Engineer: The target is ThiS, a sulfur carrier protein from Pseudomonadota, with this sequence: MRNTAETAAGHIRVNGEERPVDGPLTVADLVAALDMTQRRIAVEINGRIVARSGFAHSVIVPGDRVEIVVAVGGG

The binder is a nanobody that starts as: EVQLQASGGGLVQAGGSLRLSCAASGSILRIHSMAWYRQSPGKERELVAKSDDEGNTYADSVKGRFTISNDAAKNTVDLQMNSLKPEDTAVYYCNALVDVPLDGEETLIRVWGQGTQVTVSS

In silico complex, binder last:
């Protein structure tokens, strides 16, 4: 059985996919790394909503699950 | 608080039809999309149909058989499921992407409804 001590790993999960990280980062940092700063997005960390005003202050740590959903407009 | 209420599931014979309905309620400023997903035992949850500003999107496995429609006045989305097959058996979930007021800020969030079971017998 695989070890599930998530906080000890240098990875986060973003939309179900593992992503290596060098340590804690902000939601703003992740959004920028994913090239989504100009997009209308809904962000959840471990099931908790993060409003855009909180992106710069909300910290993601190794072991966190992050969900990012894009509101589409025009194609 | 935003809630999604799904209904219309049940047991039906292959070749039959069902209509699912999902109603969004609460402090909603705007609905960007409403969608239906499904999850069968042993499989991952998959998108079935979505309605948004770009139109309607369907999974390949349901095209021509399922129709999504929305009623913006009622904040509902329906899924008409025709020509049902045993492989359509799943728990169906509705989902919405909405703007809500949160601490004086318009915030985009995703909301899930509870599942409704659809069982297609042969």
């Amino acid at each position: 059985m695989r070890n599930t001590a998530e906080t000890a790993a240098g990875h986060i999960r973003v939309n179900g996919e593992e992503r290596p990280v060098d340590g804690p980062l902000t939601v703003a940092d992740l959004v920028a790394a994913l090239d989504m700063t100009q997009r209308r997005i809904a962000v959840e960390i471990n099931g908790r909503i993060v409003a855009r005003s909180g992106f710069a202050h909300s910290v993601i740590v190794p072991g966190d699950r992050v969900e990012i959903v894009v509101a589409v407009g025009g194609g | 608080e935003v809630q999604l209420q799904a209904s219309g599931g049940g047991l039906v014979q292959a070749g039959g039809s069902l209509r699912l309905s999902c109603a969004a309620s609460g402090s909603i400023l705007r609905i960007h999309s409403m969608a239906w997903y499904r999850q069968s035992p042993g499989k991952e949850r998959e998108l079935v149909a979505k309605s948004d500003d770009e139109g309607n999107t369907y999974a390949d496995s349901v095209k021509g058989r399922f129709t999504i429609s929305n009623d913006a006045a009622k904040n509902t989305v329906d899924l008409q499921m025709n020509s049902l097959k045993p492989e359509d058996t799943a728990v169906y979930y509705c989902n919405a992407l909405v703007d809500v007021p949160l601490d004086g800020e318009e915030t985009l969030i995703r909301v899930w409804g509870q599942g409704t079971q659809v069982t297609v017998s042969s």

Where does it sit?

Analyst: It covers the target's strand residues Ile41, Ala42 and Val69, the charged Arg40 and Glu44, and the stretches from Ile49 to Ser53 and around Ala71. Most contacts come from CDR3, the nanobody's third binding loop. Numbering is sequential along each chain. All structures and effects on binding here are a prediction model's estimates, and none is measured.

Engineer: What happens with Leu97 to Glu, Ile109 to Leu and Arg110 to Tyr, all in the binder's CDR3?

Analyst: The design ranks far worse. Leu97 rests against the target's Val69 and Ala71, Ile109 meets its Ile49, and Arg110 forms a salt bridge with its Glu44. The variant has no reliable placement, plausibly because it puts charge on a nonpolar patch and removes the bridge.

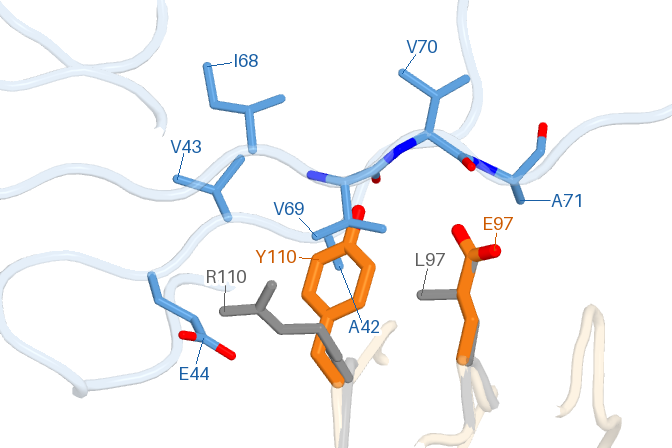
Arg110 to Tyr and Leu97 to Glu are overlaid on the earlier pose near target Glu44 and Val69, with old side chains gray, new ones orange and target residues blue. Here and below, any dashes link polar atoms that lie close in one sampled model; some don't hold up in repeat predictions, and the text doesn't count them.

Engineer: And Val100 to Ile with Glu105 to Ser, in the same loop?

Analyst: A large predicted loss, with an uncertain pose. Val100 has no stable contact, while Glu105 hydrogen-bonds to target Ser53, including its backbone. Those bonds may be disturbed, but neither swap can be blamed alone.

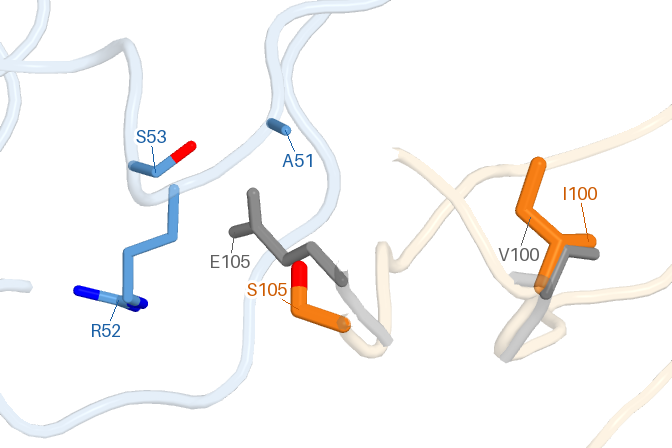
Glu105 to Ser and Val100 to Ile are overlaid on the earlier pose, with target Arg52 and Ser53.

Engineer: How about Asp52 to Thr in CDR2, with Leu108 to Phe and Arg110 to Asn in CDR3?

Analyst: That is a much poorer predicted binder, with no trustworthy pose. Asp52 only grazes target Val72, but Leu108 nestles among the target's Arg40, Ile41, Ala42 and Ala71. A ring may crowd that spot, and neutral asparagine cannot keep Arg110's salt bridge.

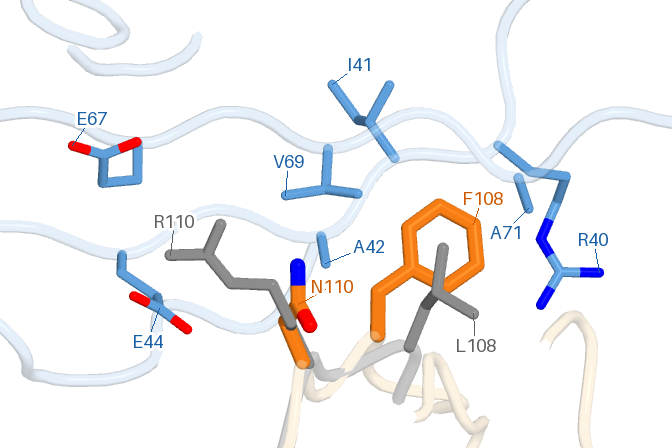
Leu108 to Phe and Arg110 to Asn are overlaid on the earlier pose near target Ile41, Ala42 and Glu44.

Engineer: Leu102 to Ile, Glu105 to Gly and Arg110 to Leu, within CDR3?

Analyst: This ranks far worse than the start. Leu102 has no lasting contact here, so the likelier costs are Glu105's hydrogen bonds and Arg110's charge. Leucine could in principle touch target Val69, as arginine does, but cannot pair with target Glu44.

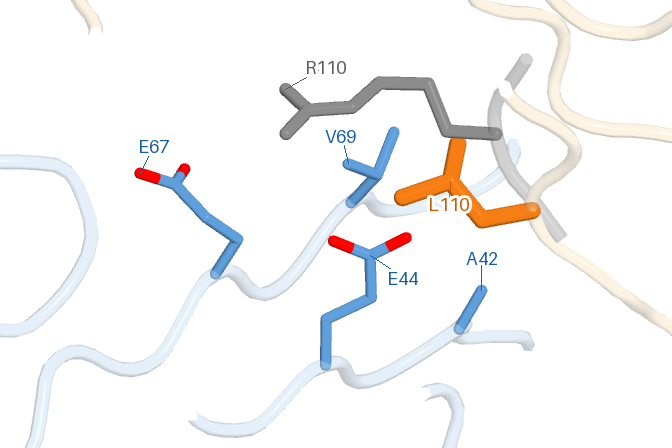
Arg110 to Leu is shown beside target Glu44 and Val69.

Engineer: What about Leu97 to Val and Leu108 to Trp?

Analyst: The predicted loss is large. Both leucines lean on target Ala71, and the variant cannot be placed with confidence. The replacements are still hydrophobic, so shape probably matters: valine reaches less far, and tryptophan needs much more room.

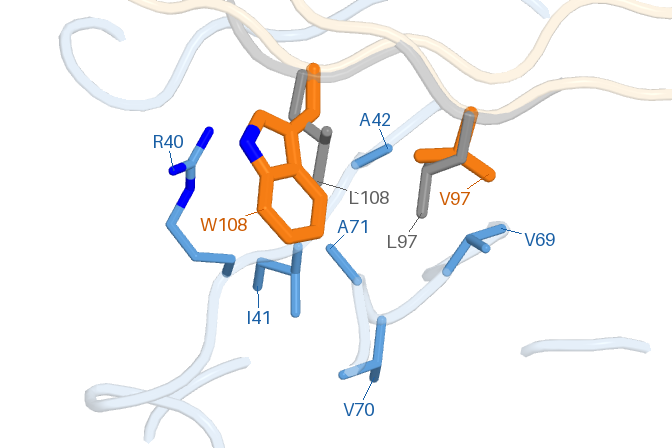
Leu108 to Trp and Leu97 to Val are overlaid on the earlier pose near target Ala42, Val69 and Ala71.

Engineer: And Leu97 to Ile with Leu108 to Pro?

Analyst: It also ranks far worse. Isoleucine branches closer to the backbone, which may spoil the fit on target Val69. Proline restricts the loop and probably cannot fill leucine's place against target Ile41 and Ala42.

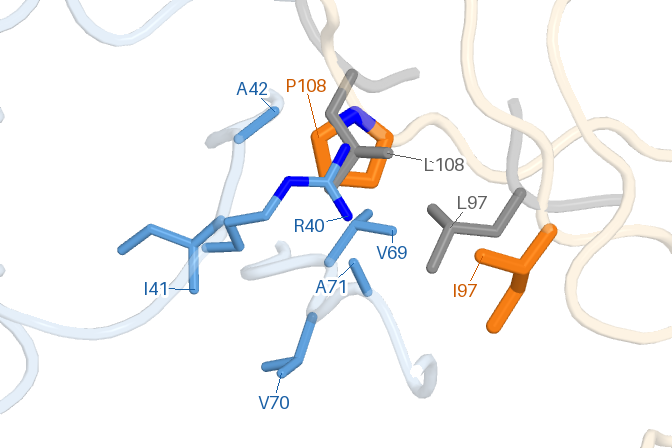
Leu108 to Pro and Leu97 to Ile appear with target Ile41, Ala42 and Val69.

Engineer: What do Asp99 to Gly and Arg110 to Leu do in CDR3?

Analyst: They make a far poorer predicted binder. Asp99 pairs with target Arg40, and Arg110 with target Glu44. Neither replacement is charged, so both salt bridges go, which may explain why no clear pose emerges.

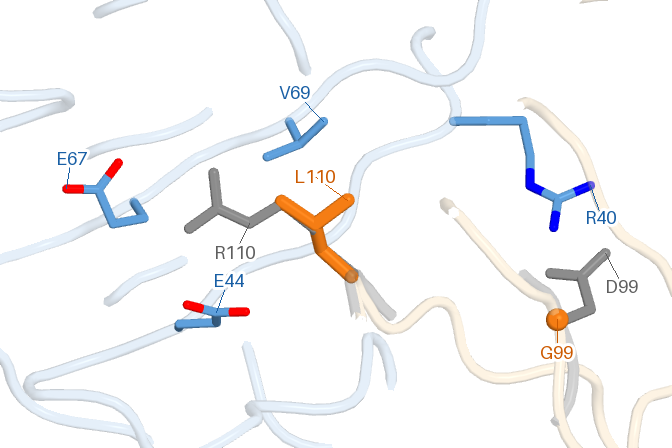
Arg110 to Leu and Asp99 to Gly are overlaid on the earlier pose near target Arg40 and Glu44.

Engineer: How does Glu54 to Tyr in CDR2 fare with Leu97 to Phe?

Analyst: The pair brings a large predicted loss. Glu54 lies against target Val72, next to the patch that Leu97 covers. The aromatic rings may be too bulky there, though their placement is too uncertain to tell.

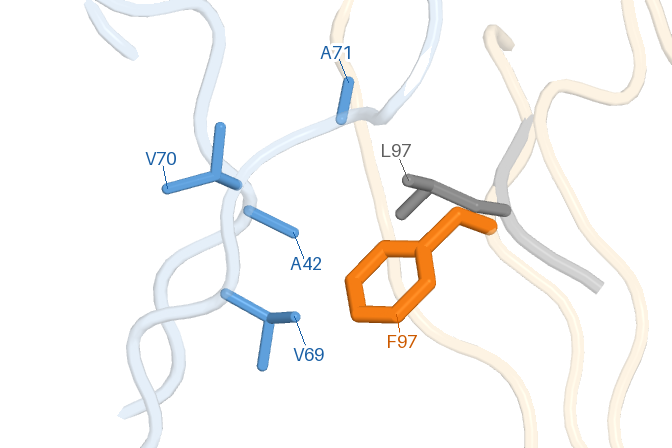
Leu97 to Phe is shown with target Val69 and Ala71.

Engineer: And the binder's Asp52 to Gln with Arg110 to Ser?

Analyst: That ranks far worse, so the start remains the best design so far. Asp52 hardly reaches the target, making Arg110 the stronger suspect. Serine has neither the charge for target Glu44 nor arginine's length to lie along target Val69.

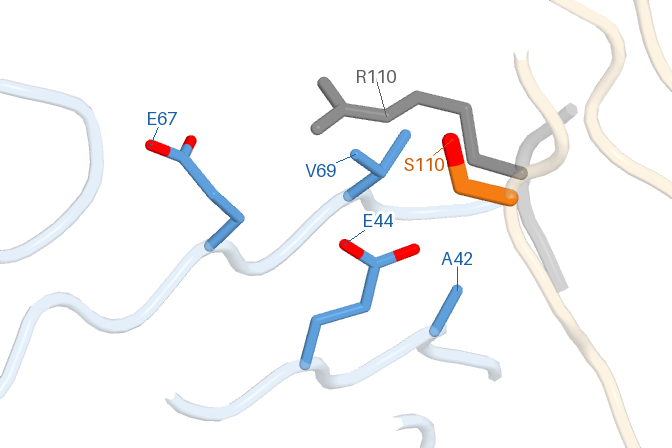
Arg110 to Ser appears beside target Glu44 and Val69.

Engineer: What about Arg30 to Lys in CDR1, with Pro101 to Glu and Ile109 to Val in CDR3?

Analyst: This is a better predicted binder, and all three swaps carry forward. Arg30 has no stable contact, whereas Lys30 hydrogen-bonds to the backbone of target Gly74 and touches Gly75 at the target's tail. Position 101 stays without a steady partner, and Val109 keeps the contact with target Ile49. The tail contact may help, but its share is not isolated.

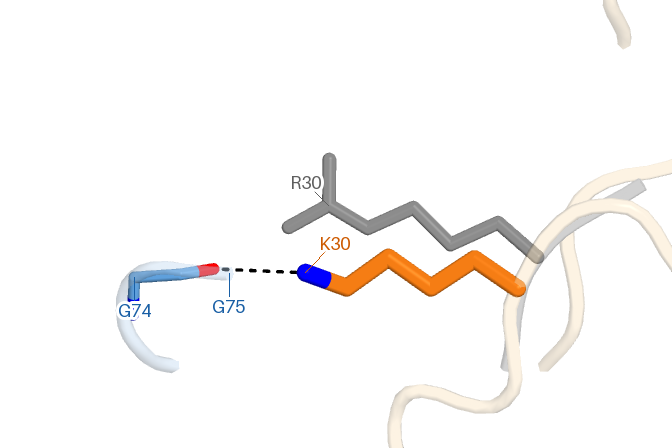
Arg30 to Lys is shown with target Gly74 and Gly75.

Engineer: On that design, what about Glu105 to Ser and Val109 to Ala?

Analyst: A predicted gain, making this the best design so far. Glu105 bonds only to target Ser53, while Ser105 hydrogen-bonds to the target backbone at both Arg52 and Ser53. Ala109 still touches target Ile49. The binder's Leu102 and Asp103 now also meet target Ala51, and Asp103 adds a backbone hydrogen bond to target Ser53.

Smaller side chains may let the loop settle closer. Since the same serine swap is part of a large predicted loss alongside Val100 to Ile, its value seems to depend on the surrounding sequence.

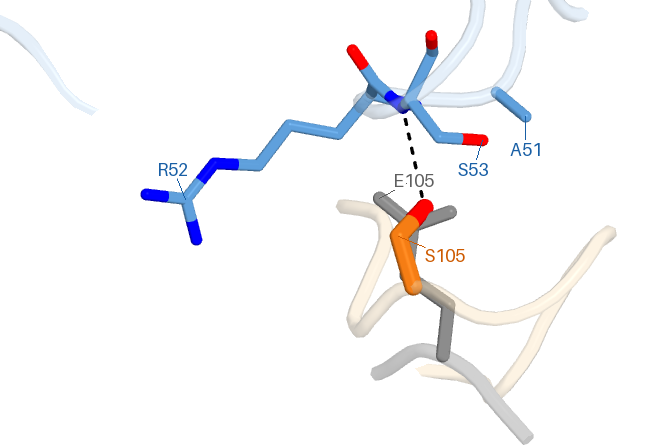
Glu105 to Ser appears with target Ala51, Arg52 and Ser53.

Engineer: From there, Asp99 to Ser, Glu106 to Tyr and Arg110 to Tyr in CDR3?

Analyst: The design ranks far worse and lacks a dependable pose. Glu106 only brushes target Arg40 and Arg52. Losing both salt bridges, to target Arg40 and Glu44, is the likelier cause.

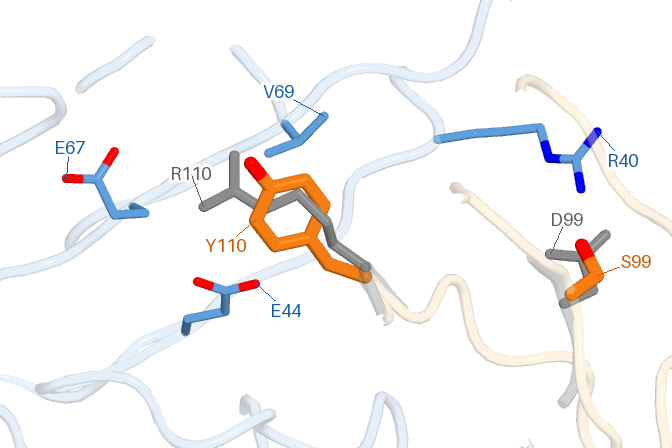
Arg110 to Tyr and Asp99 to Ser are overlaid on the earlier pose near target Arg40 and Glu44.

Engineer: How about the binder's Asp52 to Gln and Ser105 to Ala?

Analyst: A large predicted loss. Alanine lacks serine's hydroxyl, so it probably gives up the bonds to the target backbone at Arg52 and Ser53. The glutamine may contribute too, since both designs carrying it rank far worse.

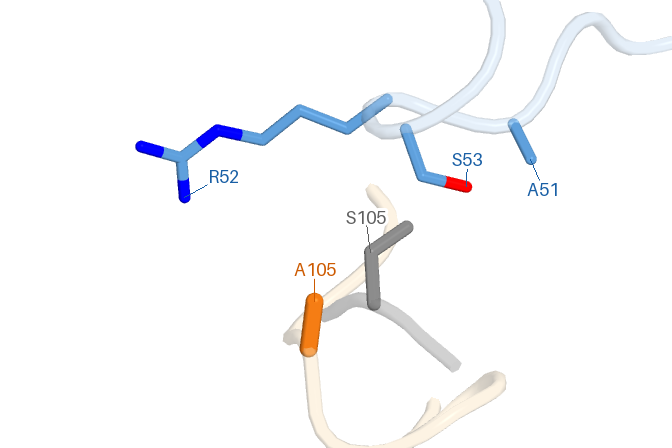
Ser105 to Ala is overlaid on the earlier pose near target Arg52 and Ser53.

Engineer: His32 to Leu in CDR1, with Leu97 to Ile and Ala109 to Met?

Analyst: That makes a much poorer predicted binder. His32 and Leu97 both touch target Ala71, and reshaping them together may spoil that fit. Methionine might also hold the loop away from target Ile49, but the pose is too doubtful to say.

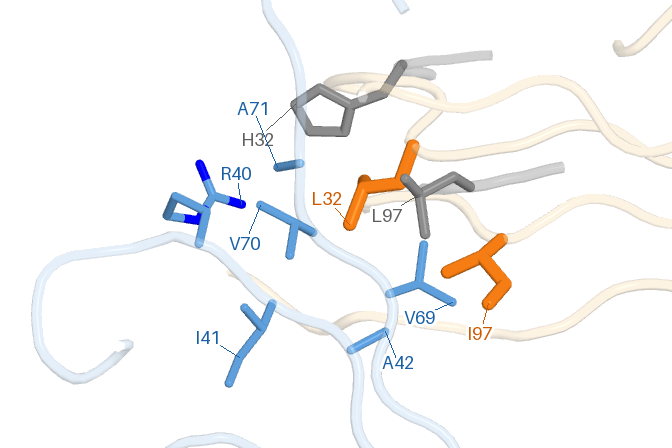
Leu97 to Ile and His32 to Leu are shown with target Val69 and Ala71.

Engineer: What of Leu102 to Ile, Leu108 to Val and Arg110 to Leu?

Analyst: It ranks far worse than the best design so far. All three original residues now contact the target. Isoleucine may sit differently on target Ala51, valine may fall short of target Ile41 and Ala42, and leucine forfeits the salt bridge.

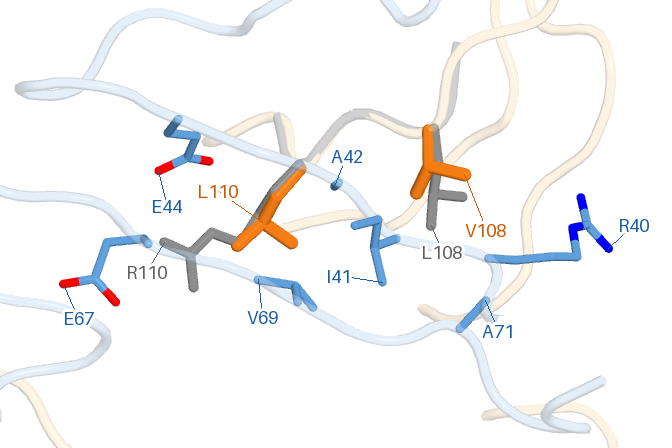
Leu108 to Val and Arg110 to Leu are overlaid on the earlier pose near target Ile41, Ala42 and Glu44.

Engineer: And Asp53 to Ser in CDR2, with Ser105 to Thr and Ala109 to Ile?

Analyst: The predicted loss is large, with no convincing pose. The binder's Asp53 has no regular target contact. Threonine keeps a hydroxyl but adds a methyl, and isoleucine restores the starting bulk beside target Ile49. That bulk may no longer suit the loop's new contacts.

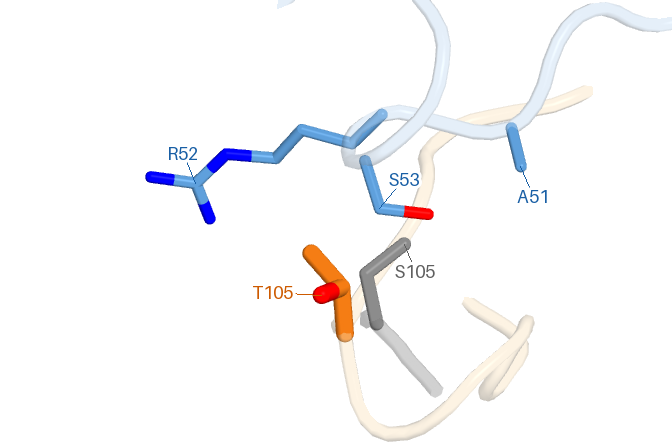
Ser105 to Thr is overlaid on the earlier pose near target Arg52 and Ser53.

Engineer: Which design is best overall?

Analyst: The one with Arg30 to Lys, Pro101 to Glu, Glu105 to Ser and Ile109 to Ala. It ranks far better than the start, and its predicted interface is moderately confident. Its sequence is: EVQLQASGGGLVQAGGSLRLSCAASGSILKIHSMAWYRQSPGKERELVAKSDDEGNTYADSVKGRFTISNDAAKNTVDLQMNSLKPEDTAVYYCNALVDVELDGSETLARVWGQGTQVTVSS

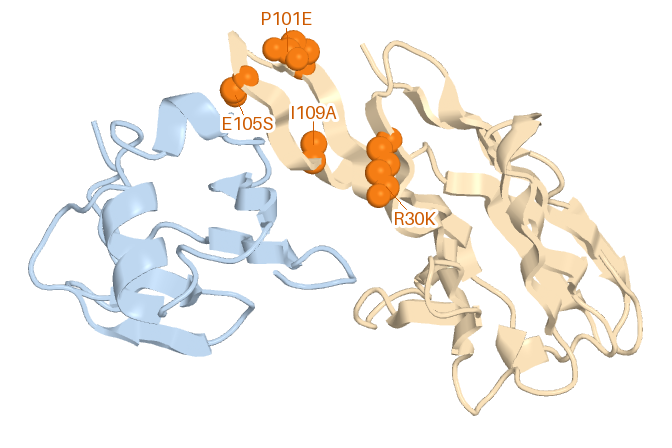
The final complex shows the target in pale blue and the binder in pale orange, with side chains that differ from the start as orange spheres.

Engineer: So what does this target want from a binder?

Analyst: The predictions favor a nonpolar center flanked by matched charges. The binder's Leu97 and Leu108 cover the target's Ile41, Ala42, Val69 and Ala71, while Asp99 pairs with target Arg40 and Arg110 with target Glu44. The binder's His32 and Glu54 add contacts at target Ala71 and Val72.

They also favor a small hydrogen-bonding serine at binder position 105 together with alanine at 109, while the binder's Leu102, Asp103 and Thr107 gather on target Ala51. Lys30's tail contact is not part of the final interface, so it looks less central.

They disfavor designs that remove the salt bridges, reshape Leu97 or Leu108, or trade Ser105 for alanine or threonine. Every design changes several residues at once, so each single-position preference remains an inference.